Target, an ACT domain protein from Eubacteriales: MIVKQVTVSLENRMGSLEEILKVLADNDINLTAINLADAGKEGVFRMMASEPEKAQEVLSEKGIPVTLVDVICIRVSHAVGSLYKAMKVLHEGGINVDYMYAFANGDDASAVMKCQDLEKAIQLLEDHEMSVFNLEDVYKYL

Starting nanobody, numbered sequentially along its chain: EVQLVESGGGVVQPGGSLRLSCVASRISLSIDGMAWYRQTPGNQRDWLATIQHDGTAFYADSVKGRFTVSRDNAKNTVYLQMNSLRPEDTALYYCRDLDFGYWGQGTLVTVSS

The site lay mainly on the target's strands, which presented polar residues (Q5, T7, S9, R46, K114) beside V69 and Y99, with a helix contributing Q56 and S60. The nanobody's CDR3 met the strands, CDR2 reached the helix, and CDR1 and the framework added further contacts. All structures and effects described here came from computational prediction, with nothing measured in a laboratory.

Engineered into the starting design, the first lead, F58->M was predicted to loosen binding. In CDR2, phenylalanine had rested against target Q56 and S60, and methionine did likewise. The contacts left the loss unexplained, though a flexible chain may cover a helix less well than a flat ring.

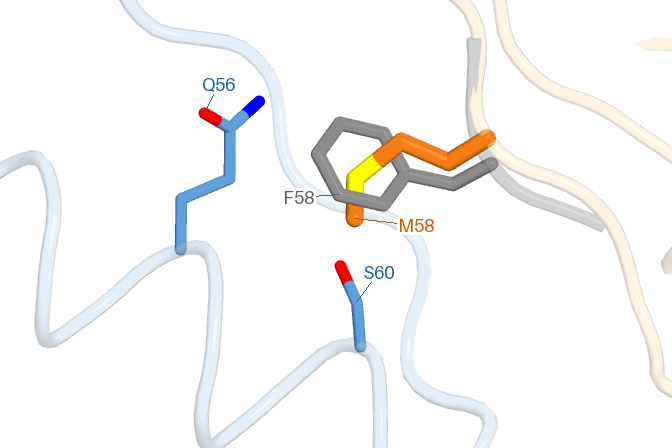
F58->M beside target Q56 and S60, with the old side chain gray, the new one orange and target residues blue. These views use one predicted model apiece and draw its polar contacts as dashes; the text counts only contacts that most of the models share.

In the presence of S30->T + D32->Y + F58->L, predicted binding appeared greatly diminished. In CDR1, D32 had lain against target V69 and formed a salt bridge with K114, which tyrosine cannot do, while S30 had grazed K114 and Q116. The variant could not be placed reliably, leaving the blame unassigned.

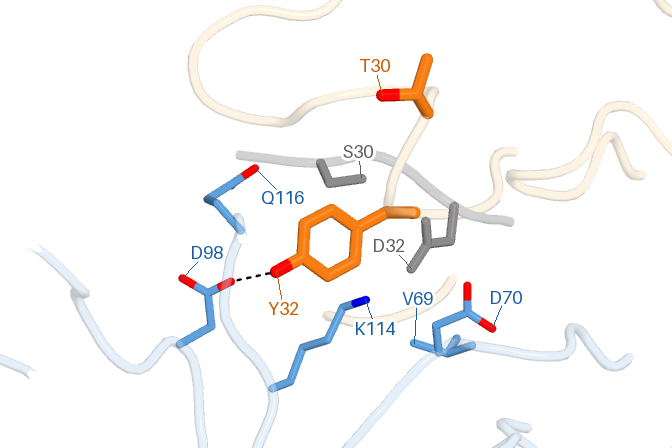
D32->Y and S30->T near target V69, D98, K114 and Q116.

The modelled interface after D99->S + F100->V, both in CDR3, was plausibly less stable. Binder D99 had hydrogen-bonded to target Q5, T7 and Y99, paired with R46 and leaned on V69 and Y99; serine kept only a backbone hydrogen bond to R46. Valine lost the phenylalanine's packing against target D98 and Y99. Either shortened side chain could have been responsible.

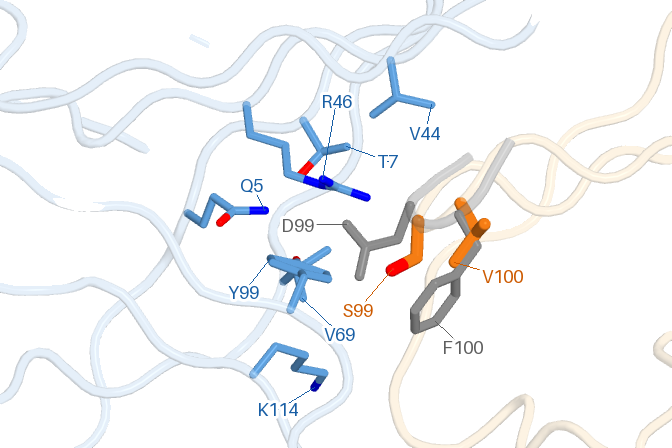
D99->S and F100->V among target Q5, T7, R46 and Y99.

Predicted binding after S28->H + D99->N was about the same, and the lead stood. Position 28, in CDR1, still only brushed target Q116. Asparagine gave up the salt bridge and the bonds to target Q5 and T7, and binder Y37 and R96 let go of target S9. It retained the backbone bond to R46, the packing on V69 and the contacts with Y99, suggesting that fit mattered more than charge here.

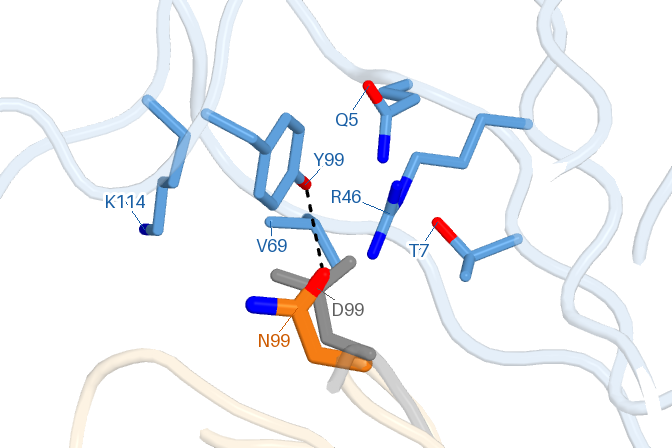
D99->N among target Q5, T7, R46, V69 and Y99.

Introduced into the current lead, S28->Q + Q52->W + F100->R was predicted to loosen binding sharply, and no dependable pose emerged. In CDR2, Q52 had hydrogen-bonded to target Q56 and the backbone of L68. Tryptophan may have crowded that polar spot, or arginine may have been repelled by target R46 and K114.

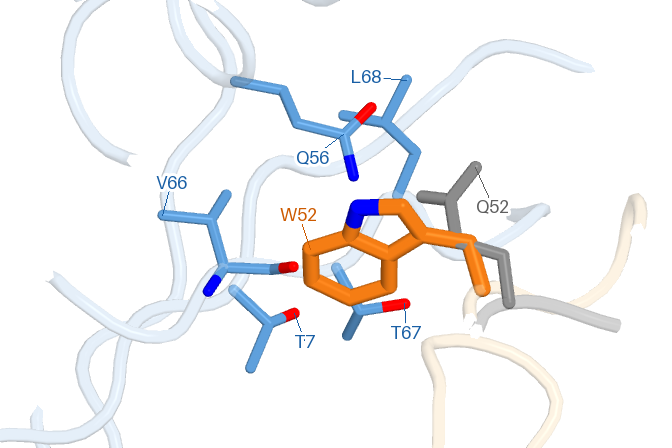
Q52->W, laid onto the earlier pose, near target Q56, T67 and L68.

With F58->N, computed binding appeared diminished. Asparagine left target Q56 and scarcely reached S60, while binder Q52 shifted its backbone partner from target L68 to V66. A small polar group seemed a poor substitute for the ring's broad face.

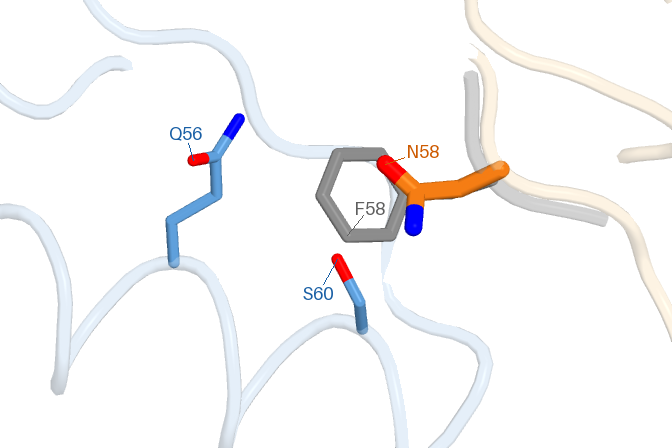
F58->N beside target Q56 and S60.

The modelled interface after S28->H alone was plausibly as stable as before, and the change was not kept. Histidine settled against target Q116, which serine had only skimmed, without evident benefit. This also implied that D99->N had been roughly neutral in their earlier pairing.

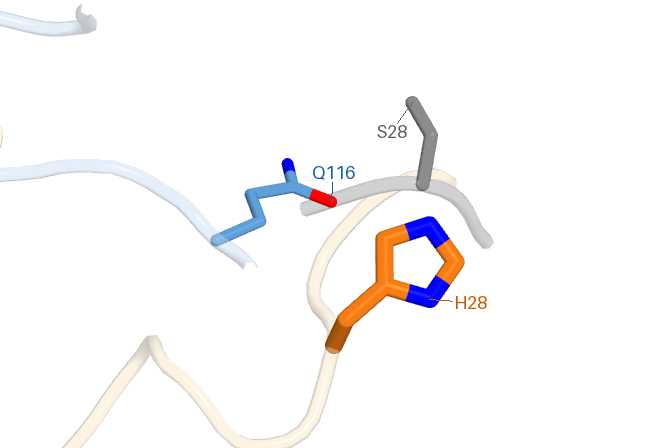
S28->H beside target Q116, with the old binder laid onto the new pose.

Predicted binding after F58->L was much weaker. Leucine touched target Q56 but no longer S60, and distant contacts lapsed: binder Y37 with target S9, L98 with T67, and D99 with Q5. The ring apparently helped seat the whole nanobody, and its loss might have sufficed to spoil the earlier combination containing F58->L.

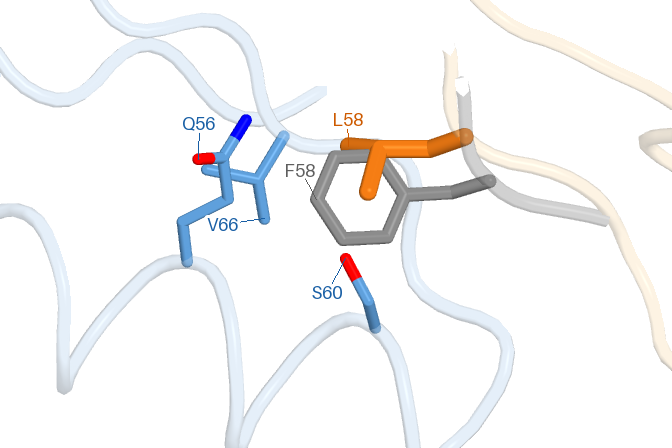
F58->L near target Q56, S60 and V66.

Built into the current lead, S30->W + D32->H + F58->I was predicted to loosen binding severely. Without a trustworthy pose, added bulk near target Q116, loss of the acid facing K114 and removal of the ring from the helix all remained possible causes.

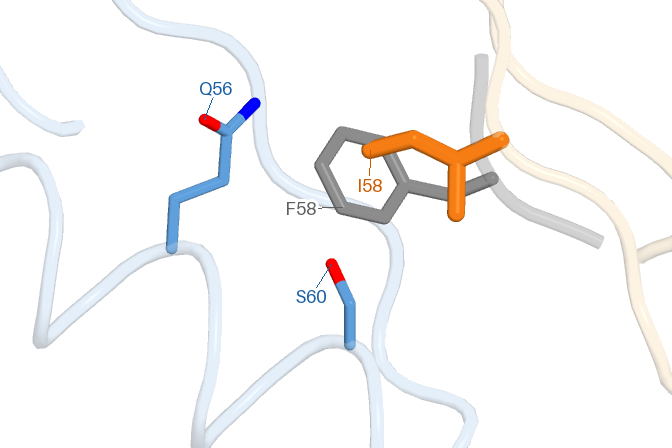
F58->I beside target Q56 and S60.

In the presence of D32->E + R96->S + D99->E, predicted binding appeared essentially unaffected, so the lead remained. Binder E32 preserved the contacts with target V69 and K114. In CDR3, S96 surrendered arginine's hydrogen bond to target S9 and salt bridge with E42, and binder Y37 also left S9. Binder E99 kept only its packing on target V69 and hydrogen bond to Y99. The contacts did not explain why such losses cost so little.

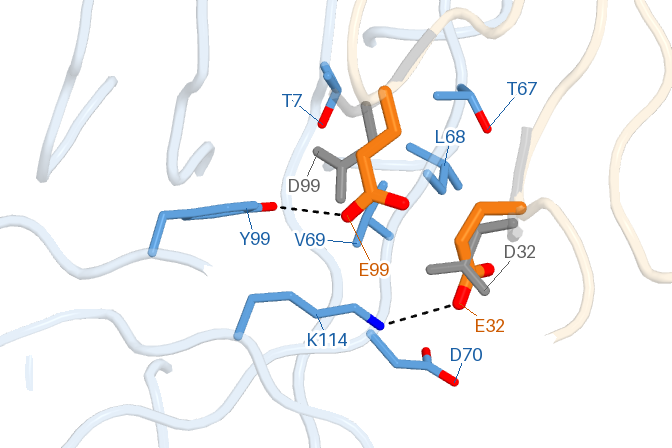
D99->E and D32->E near target T7, V69, Y99 and K114.

The modelled interface after S28->D + Q52->E was plausibly more stable, and this variant became the current lead. Binder D28 stayed at the fringe of target Q116. E52 retained the bonds to target Q56 and the L68 backbone, while also packing against and hydrogen-bonding to T67, which the backbone of binder G33 now engaged too. These gains may have outweighed the lost links from binder D32 to target K114, Y37 to S9 and D99 to Q5, although neither change was isolated.

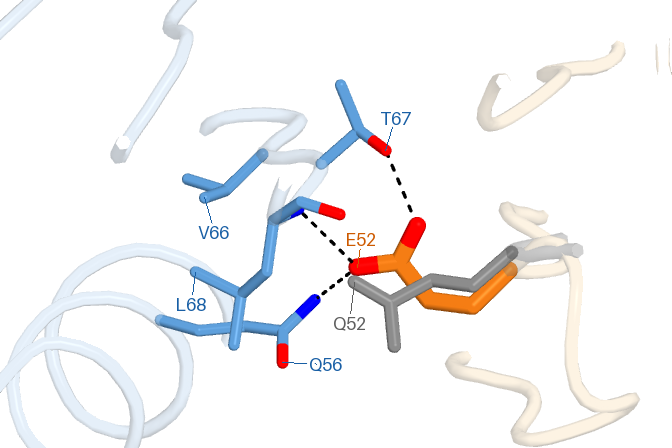
Q52->E among target Q56, V66, T67 and L68.

Predicted binding after G33->D + L98->S + F100->S was far weaker, with no reliable placement. G33 in CDR1 had approached target T67 closely, perhaps leaving little room for a side chain. The serines also removed the nonpolar surfaces that L98 had laid on target P65 and T67, and F100 on D98 and Y99.

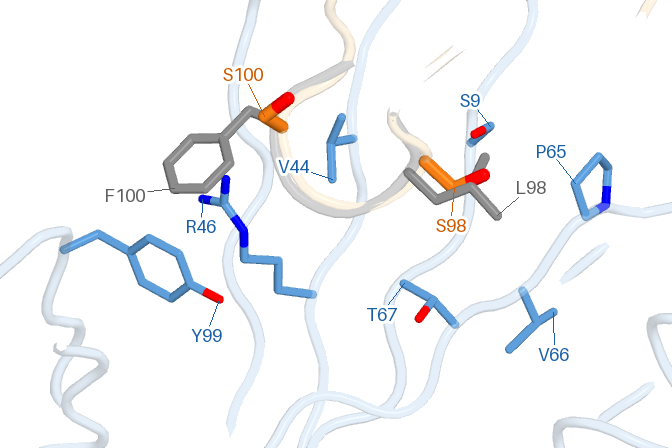
L98->S and F100->S, laid onto the earlier pose, near target P65, T67 and Y99.

Engineered into the current lead, H53->V + D99->T was predicted to loosen binding. In CDR2, valine lost histidine's marginal contact with target K4 and L68. Threonine kept the packing on target V69 but lost R46, K114 and Y99, and contacts made by binder G33, R96 and L98 also fell away. Like serine, it may have been too short to reach target Y99.

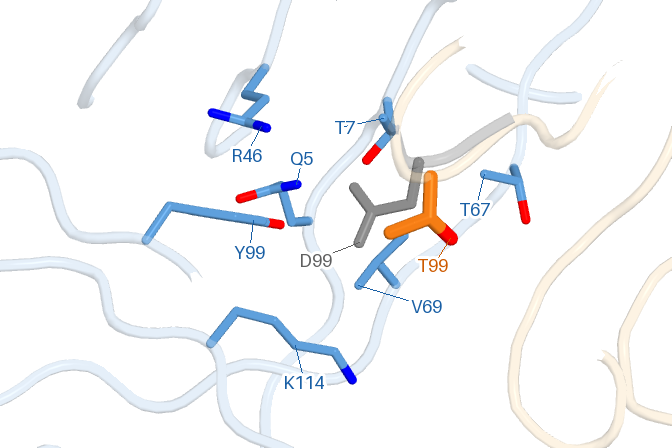
D99->T among target R46, V69, Y99 and K114.

With F100->L, computed binding appeared enhanced, and the change was carried forward. Leucine packed against target Y99 but no longer D98. Binder D32 regained target K114 and Y37 regained S9, although L98 left P65, framework W103 lost a hydrogen bond to E42, and framework R45 neared the like-charged target K41. A somewhat smaller hydrophobic group perhaps allowed better seating.

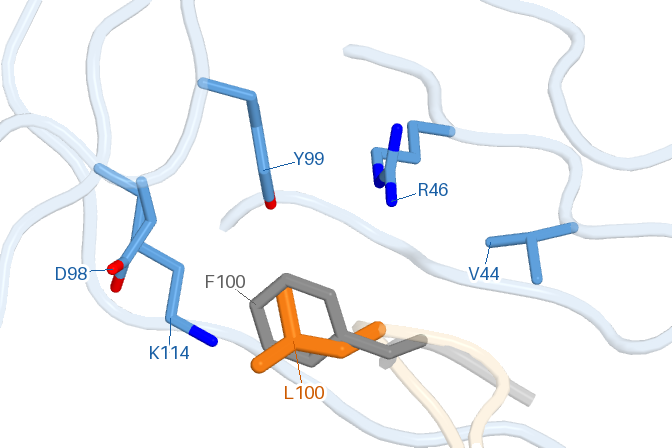
F100->L near target R46, D98, Y99 and K114.

The modelled interface after G33->T + F58->Q + L100->A was plausibly far less stable, and its geometry was uncertain. The changes added bulk beside target T67, took the ring off Q56 and S60, and trimmed the side chain resting on Y99. Their separate costs could not be resolved.

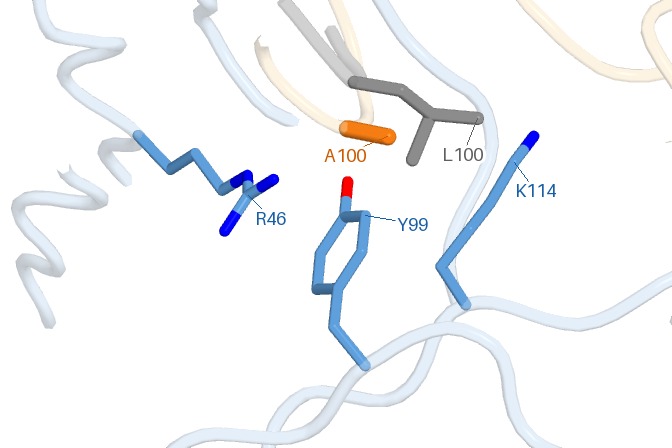
L100->A near target R46, Y99 and K114.

Predicted binding after L29->G + H53->V + T56->R was stronger, and all were kept. Binder T56 in CDR2 had made no lasting contact, whereas the longer arginine hydrogen-bonded to target Q56. V53 lay clear of the target, and G29, unlike leucine, grazed Q116. Glycine may have let CDR1 rearrange: binder R26 now paired with target D98 and packed on Q116, which binder I31 vacated, while binder D99 released K114. No change could claim sole credit, but the tolerance of V53 here pointed to D99->T as the earlier liability.

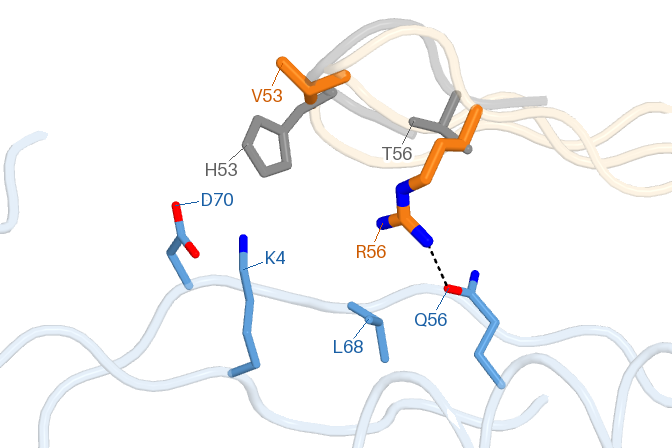
T56->R and H53->V near target K4, Q56, L68 and D70.

The best design carried S28->D + L29->G + Q52->E + H53->V + T56->R + F100->L, and had a confidently modelled interface, with predicted binding far stronger than at the start: EVQLVESGGGVVQPGGSLRLSCVASRIDGSIDGMAWYRQTPGNQRDWLATIEVDGRAFYADSVKGRFTVSRDNAKNTVYLQMNSLRPEDTALYYCRDLDLGYWGQGTLVTVSS

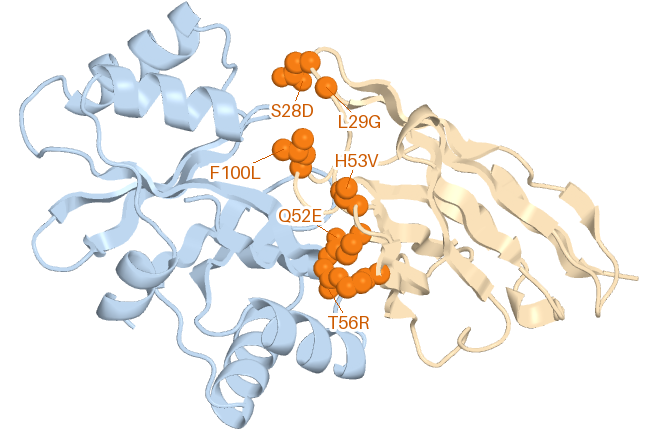
The final complex, with the target pale blue, the binder pale orange and side chains differing from the start as orange spheres.

The predictions favored phenylalanine at binder position 58, covering target Q56 and S60; methionine, asparagine and especially leucine fared worse. At 100 they preferred leucine to phenylalanine against target Y99. At 99 they accepted aspartate, asparagine or glutamate, each touching target V69 and hydrogen-bonding to Y99, whereas variants with serine or threonine declined.

On evidence from combined changes, they also favored glutamate at binder 52 for target Q56, T67 and L68, an acid at 32 facing K114, and arginines at 56 and 26 reaching Q56 and D98. Framework W47 packed on target G63 and P65 but was never varied, while binder 28, 53 and 96 seemed more forgiving. The combinations to avoid were those that added bulk at binder 30, 33 or 52 while stripping the hydrophobic side chains from 58, 98 or 100.